Side-chain substitutions in a minibinder against a B12-binding domain protein

The target was a B12-binding domain-containing protein from Bacillaceae, and the sequence used may be just one domain of it. The site spanned several helices and the adjoining strands and loops, mixing hydrophobic surface with charged side chains and exposed backbone.

Target sequence: MEQYAKQLTDALLSGDQDEAWEIIYGQHKHSANTLEIFEKLITKSMQRVGELWQNDEISVADEHLATTTCDFVLSRYRHQVSREVHPKIGRKAMFFCLENEQHFLGLKMAAIIFEEKGWETKLLGPNVPLEKGKESAEEWQPDVIGLSFTMINHAEKLSFYVKELESLTHSPAVFVGGRLLKYYDFTSHCSSKTTLLKELIDIEQWIPTLPFGEELNAR

Starting binder, 89 residues: MSEEEEREVEKELEELEKAAKEGASYSEFNKARKALLRALAKTLGVEGEYDFDDKADIVKLVAKFVEKYPNDVFEKYEEYVLMGWNDPW

Predicted starting complex, target first:
């Protein structure tokens, strides 16, 4: 796995979409362990890209190209999963970033994990104003709403998102993810019902605890 | 926050944005970032209490600042403070 993470880093930095895909898809075909691929290949390679920039070994343009290439590979991975996982458990998850949030790779990975477990997903993307997220959730009626924020000054805005979305009449479960959760406790900006997920593995551990999750779905 | 403190924070924010947009090396960018973090700590009266090479300390310092001094201008520039934090989740 570490050997492939180095190869993936190089492919991302060169913008080689085909090579990056072949590395990822080769591992998917071998083990079909999406969480391991995301943690040991995707996350590791993106962390390495950040380290290279911090060591003055690459430019910010190189970092942006790697991120864009990674986004393509994750979109292709999502499509591949949609072709492989057909049983639906009758549960829906919606994902979006807060207004003025542009970091989207993490929610895309979360959506893929849900899809592999048979959830129907709707990925709204970055920079979603609260009122538009509410309108979409009211229309589609997701059982779970996943939010991402990566900017410290958005914590107050997060509070409004959580409050308003948890108050929808169908009572969706709300989780919050993002890179800041490892470094600071944002519990005060959420309700007692809100789940703060620090790592991707936490998603897999959280889903079975839901009253309407795959293991708990009424048949 | 005093008018002088506000001007100093805004100056350091502008210098950080300039460094980012000009494609400065990480070393030059990080120098500007630390100058901003120092200005935040000075404004809060906590100079010397935070390690500007520690992500958790940076988050704690910025969180204290934005809680005490909500500032739409700072929201615009915070992305540069967290630049290079490439963990996708």
């Amino acid at each position: 796995m570490e050997q492939y993470a180095k190869q993936l880093t190089d492919a991302l930095l060169s913008g080689d979409q085909d090579e990056a895909w072949e590395i990822i898809y080769g591992q998917h075909k071998h083990s079909a362990n999406t969480l391991e691929i995301f943690e040991k290949l995707i996350t590791k390679s993106m962390q390495r890209v950040g380290e290279l920039w911090q060591n003055d070994e690459i430019s910010v343009a190189d970092e942006h190209l790697a991120t864009t290439t990674c986004d393509f590979v994750l979109s292709r991975y999502r499509h591949q999963v949609s072709r492989e996982v057909h049983p639906k458990i009758g549960r829906k998850a919606m994902f979006f970033c807060l207004e003025n949030e542009q970091h989207f790779l993490g929610l895309k990975m979360a959506a893929i994990i849900f899809e592999e477990k048979g959830w129907e997903t709707k990925l709204l993307g970055p920079n979603v104003p609260l009122e538009k997220g509410k309108e979409s959730a009211e229309e589609w009626q997701p059982d779970v709403i996943g939010l991402s924020f990566t900017m410290i000054n958005h914590a107050e805005k997060l509070s409004f998102y959580v409050k308003e979305l948890e108050s929808l009449t169908h009572s969706p479960a709300v989780f919050v993810g993002g890179r800041l959760l490892k470094y600071y406790d944002f519990t005060s900006h959420c309700s007692s019902k809100t789940t703060l997920l620090k790592e991707l593995i936490d998603i897999e551990q959280w889903i079975p605890t839901l009253p309407f999750g795959e293991e708990l779905n009424a048949r | 926050m005093s008018e002088e403190e506000e001007r100093e924070v805004e100056k350091e924010l502008e210098e950080l944005e300039k460094a980012a947009k000009e494609g400065a090396s990480y070393s030059e960018f990080n120098k500007a970032r630390k100058a901003l973090l120092r200005a935040l700590a000075k404004t809060l009266g906590v100079e010397g209490e935070y390690d500007f090479d520690d992500k958790a300390d940076i988050v704690k310092l910025v969180a204290k600042f934005v809680e005490k001094y909500p500032n739409d201008v700072f929201e615009k520039y915070e992305e540069y403070v967290l630049m290079g934090w490439n963990d996708p989740w």

All structures and binding outcomes here were computed, and none was measured.

In the starting model, binder helix 2 lay against target W53, Q54 and D56. Helix 3 faced target I152, Y183 and Y184, and helix 4 ran along target M151 to H154. The binder ended in a loop, M83 to W89, whose terminal tryptophan sat among largely hydrophobic target residues. Each round made one substitution in the best design so far and was judged against that design.

In round 1, V59Y was predicted to impair binding and was dropped. On binder helix 3, valine had rested against target I152, Y183 and Y184. Tyrosine kept Y183, reached L180 and hydrogen-bonded to R179, but left I152 and Y184. Binder E78 also lost a hydrogen bond to target N153, and binder L82 came away from M151 and R179, suggesting that the larger ring disturbed helix 4.

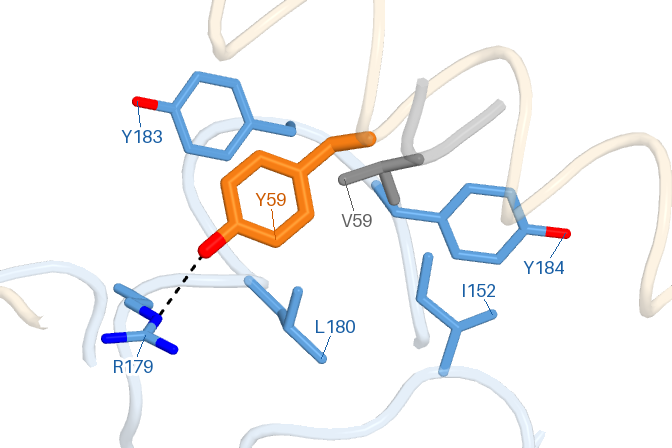
V59Y beside target I152, R179, L180, Y183 and Y184, with the old side chain gray, the new one orange and target residues blue. Here and below, any dashes link polar atoms that lie close in one sampled model; the discussion ignores those that don't recur across predictions.

In round 2, E75N raised computed binding and was carried forward. The glutamate, on binder helix 4, had touched target N153 and H154 and hydrogen-bonded to the latter. Asparagine gave up H154, stayed against N153 and bonded to it through the binder backbone. A shorter, neutral side chain may fit this polar patch more easily.

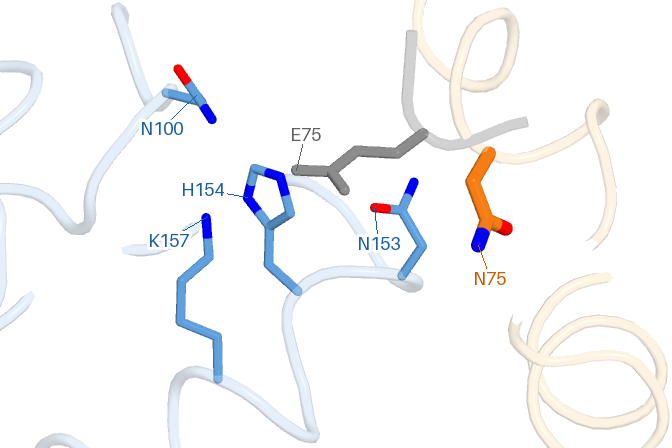
E75N with target N153, H154 and K157.

V59F, in round 3, was strongly disfavored by the calculation, so valine stayed. Phenylalanine kept target Y183 and Y184, added a backbone hydrogen bond to Y184 and traded I152 for L180. Meanwhile binder W85 lost contact with target Y183. As with tyrosine, the ring may have made room for itself at a neighbor's expense.

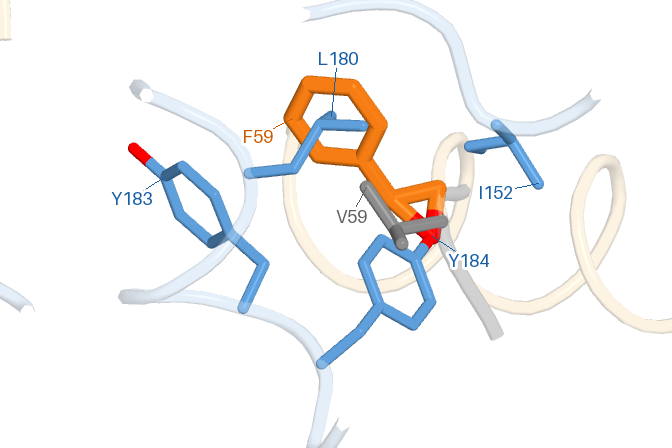
V59F with target I152, L180, Y183 and Y184.

Round 4 tried N86L, which underperformed in silico and was set aside. In the binder's terminal loop, asparagine had lain against target G50 and E63 and hydrogen-bonded to E63. Leucine added contact with target V49 and a main-chain bond to Q47, but could not bond to the carboxylate. Binder D87 also lost its hydrogen bond to target Q47. A poorer fit of the loop is plausible, though no single lost bond can be blamed.

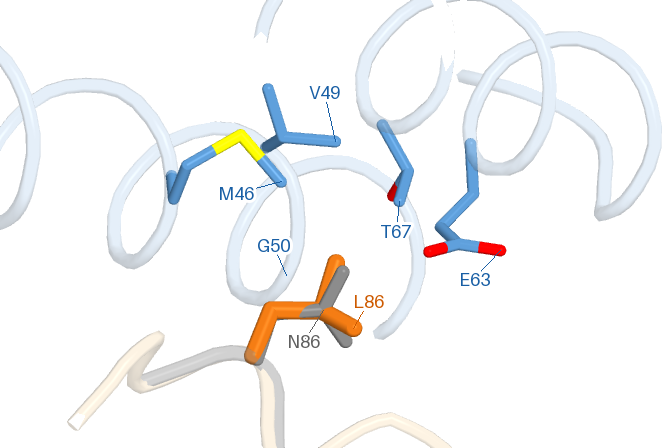
N86L with target M46, V49, G50 and E63.

With L82Y in round 5, predicted affinity increased, and the substitution joined E75N. Leucine on binder helix 4 had contacted target M151 and R179; tyrosine held both and extended to L180. Binder A63 gained target I152 and binder M83 regained V60, while a few contacts elsewhere fell away. The broad aromatic face probably covered this patch more fully.

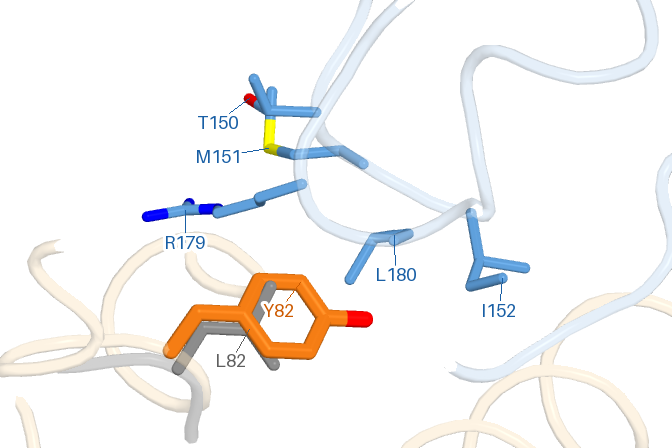
L82Y with target M151, R179 and L180.

Computed binding went down with A63W in round 6, and alanine was retained. This helix 3 residue had touched target I152 and Y184. Tryptophan kept both, hydrogen-bonded to Y184 and spread onto A155, F186 and H189. The contacts do not explain the loss, and they show that a wider footprint need not mean a better prediction.

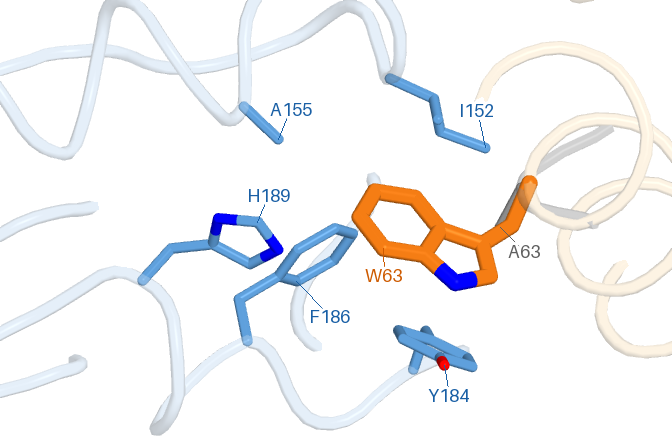
A63W with target I152, A155, Y184, F186 and H189.

In round 7, S27K left predicted binding about the same and was not adopted. Serine on binder helix 2 had hydrogen-bonded to target D56 through both backbone and side chain. Lysine only grazed that aspartate and formed no salt bridge despite its opposite charge. The serine's bonds apparently contributed little.

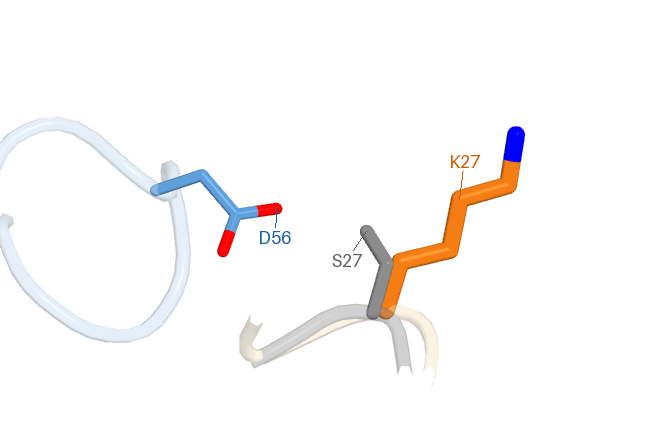
S27K with target D56.

Y82R, in round 8, was predicted to impair binding severely, and tyrosine stayed. Arginine kept target L180 and hydrogen-bonded to the backbone of T150, but lost the tyrosine's packing against M151 and R179. Both leucine and tyrosine had offered nonpolar surface here. Replacing it with a positive charge close to target R179 was probably costly.

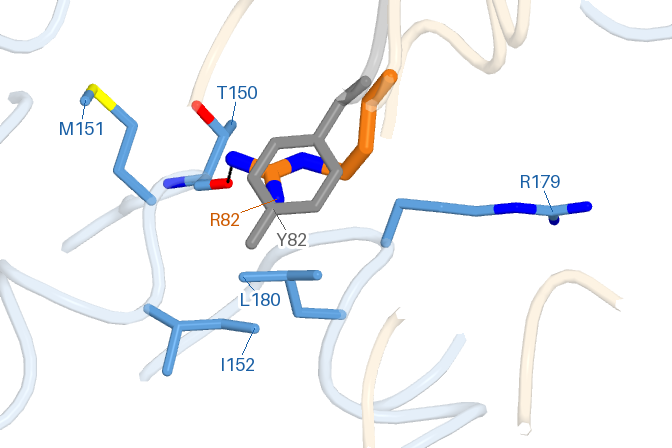
Y82R with target T150, M151, R179 and L180.

The calculation was indifferent to N86F in round 9, so asparagine remained. Phenylalanine gave up target G50 and E63, hydrogen bond included, and leaned on M46 instead. The E63 bond therefore seems replaceable. The ring's packing against methionine may have compensated in a way that leucine's contacts had not, although the two were tested in different backgrounds.

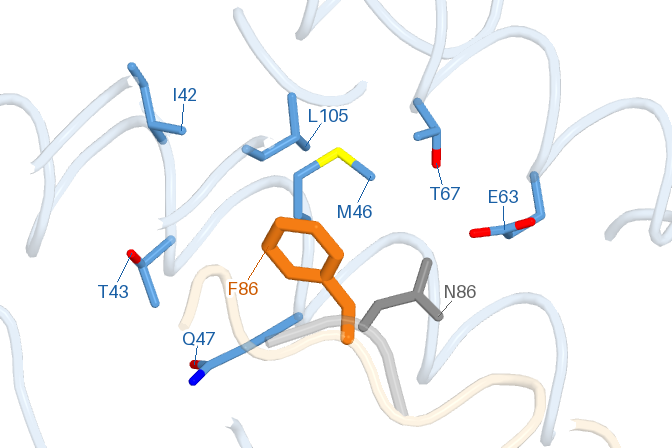
N86F with target T43, M46, Q47 and E63.

In round 10, L13G outperformed the best design so far in silico and was kept alongside E75N and L82Y. Neither leucine nor glycine at this helix 1 position made lasting contact with the target. Elsewhere, binder N86 and P88 picked up target M46, and binder W89 picked up F175. An indirect effect on the terminal loop is possible, but the cause is unclear, especially as glycine usually destabilizes helices.

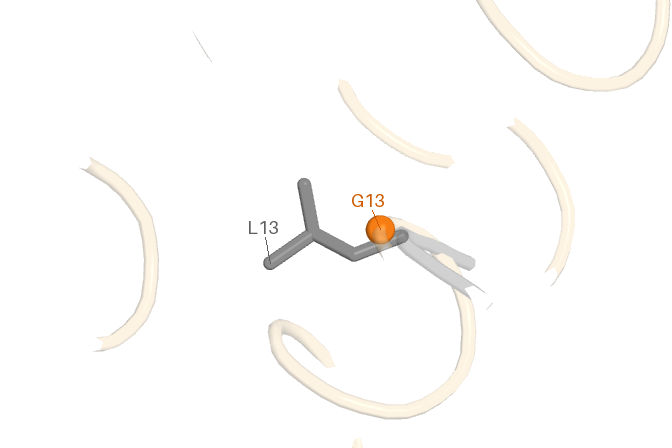
L13G on the binder, with no target residue near enough to be drawn.

W85Q made no appreciable difference to computed binding in round 11 and was not kept. Tryptophan in the binder's terminal loop had covered target L180 and Y183. Glutamine lost that packing but preserved the backbone hydrogen bond to target R179. Binder V59 gained contact with L180, which may have offset the missing ring.

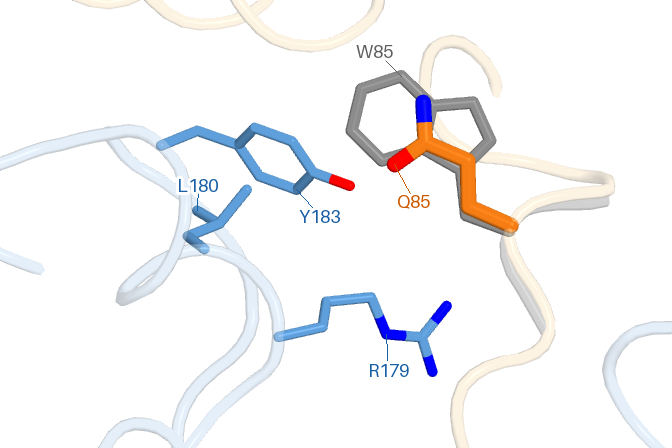
W85Q with target R179, L180 and Y183.

Round 12 repeated V59F in the newer background; predicted affinity decreased, and valine again stayed. By now the valine touched only target Y183 and Y184. Phenylalanine gained I152 and L180 but left Y184, while binder Y82 lost target L180 and binder D87 lost its salt bridge to target K182. In every aromatic variant at position 59, the ring reached L180 and another binder residue lost packing, which points to crowding.

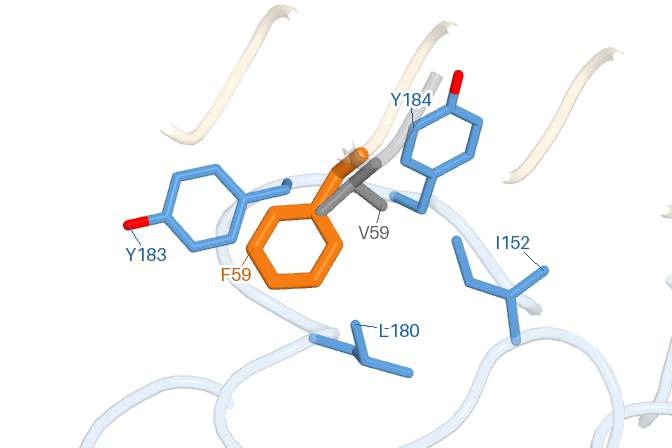
V59F with target I152, L180, Y183 and Y184.

With V59A in round 13, computed binding held roughly level, and the best design so far was unchanged. Alanine still touched target Y183 but no longer Y184, and binder N86 slipped off target M46. The position appeared to tolerate a smaller side chain much better than an aromatic one.

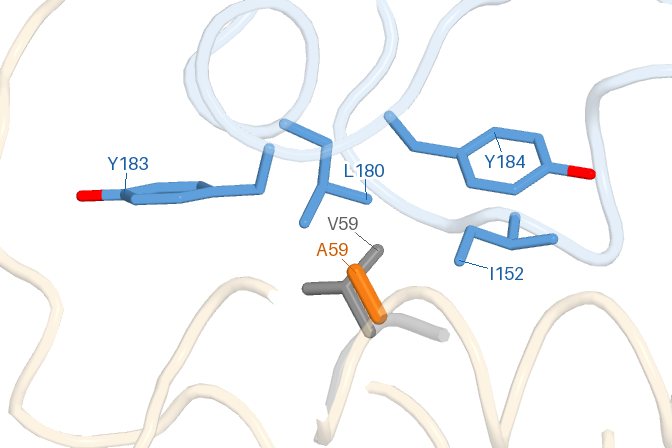
V59A with target I152, L180, Y183 and Y184.

In round 14, E78V sent computed binding sharply down and was discarded. The glutamate on binder helix 4 had packed against target M151 and I152 while hydrogen-bonding to the backbone of I152 and N153 and to the N153 side chain. Valine touched M151 and N153 but made none of those bonds, and binder Y82 lost M151. A carboxylate is well suited to exposed backbone amides, so this network likely anchored the helix.

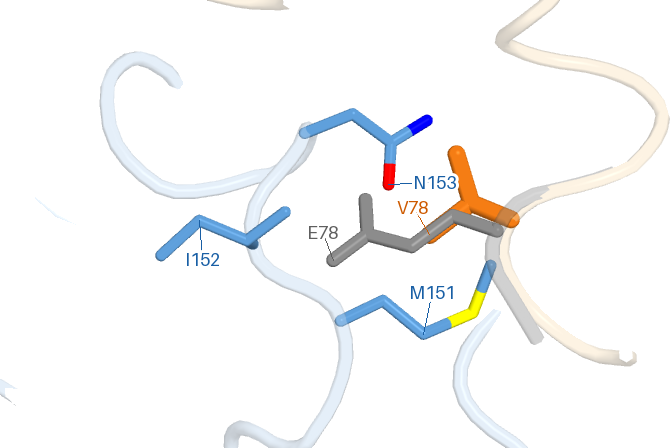
E78V with target M151, I152 and N153.

E79F, in round 15, was neutral in the calculation and was not taken forward. Although next to E78 on binder helix 4, the glutamate only brushed target M151, and phenylalanine did no more. The added hydrophobic surface seemingly had little to rest against.

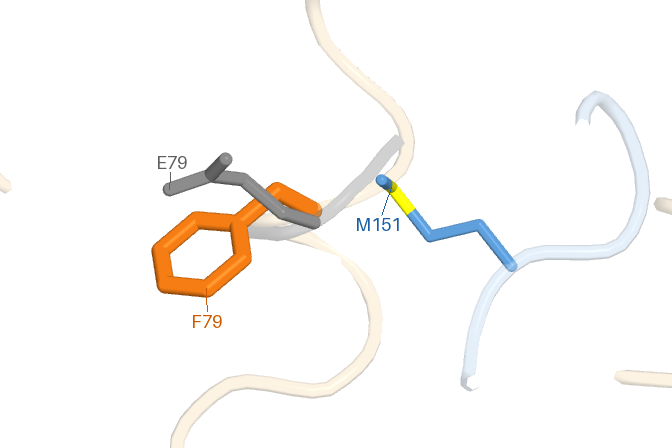
E79F with target M151.

Predicted affinity was essentially unchanged by K55H in round 16, so lysine stayed. On binder helix 3 it had lain against target Y183. Histidine kept that contact and added a hydrogen bond to the same tyrosine, while binder N86 lost target M46. The new bond brought no evident net benefit.

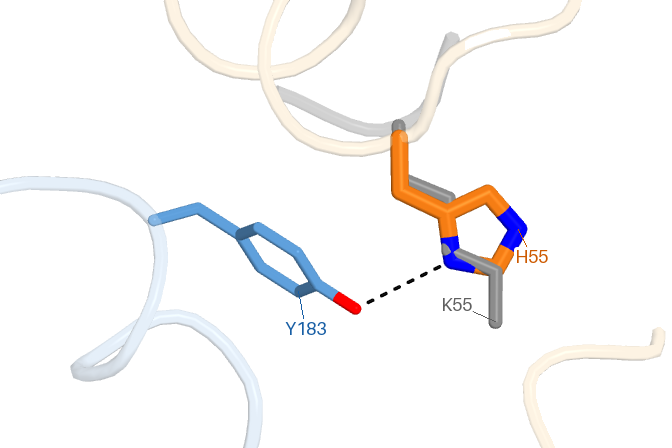
K55H with target Y183.

The best design overall was that of round 10, L13G+E75N+L82Y. It far outperformed the starting binder in silico, and its interface was predicted with confidence.

Final binder sequence: MSEEEEREVEKEGEELEKAAKEGASYSEFNKARKALLRALAKTLGVEGEYDFDDKADIVKLVAKFVEKYPNDVFNKYEEYVYMGWNDPW

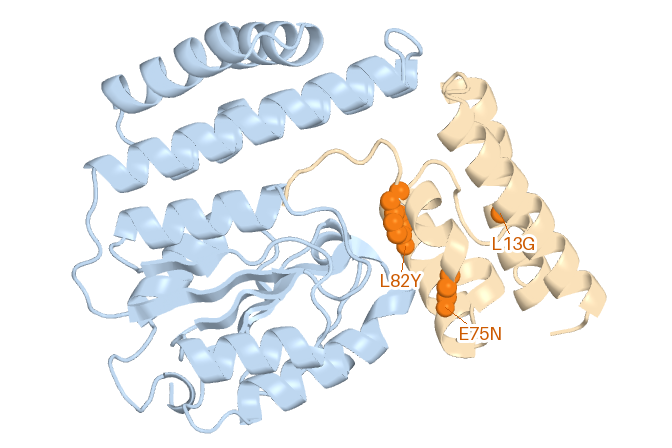
The whole final complex, with the target pale blue, the binder pale orange and the positions changed by L13G+E75N+L82Y as orange spheres.

Against this target, the predictions favor a binder anchored through helix 4. They favor glutamate at binder position 78, bonding to the backbone of target I152 and N153, and tyrosine at 82, covering target M151 and L180. At 75 they prefer asparagine to glutamate beside target N153. On helix 3 they favor small side chains: valine or alanine at 59 against target Y183, and alanine at 63 against target I152 and Y184.

The modelled interface also rested on binder Y26, F29 and M83 around target W53, on binder D87 paired with target K182, and on binder P88 and W89 against hydrophobic surface that included target M46, M109, F175, L200 and I203. These positions were never varied, so their importance is inferred from structure alone. Binder positions 27, 55, 79 and 85 each tolerated the one alternative tried, and 86 accepted phenylalanine but not leucine. Glycine at 13 was favored, though without a clear enough reason to generalize.

The predictions argue against aromatic bulk at binder positions 59 and 63, arginine at 82, and trading the hydrogen bonds of E78 for hydrophobic contact.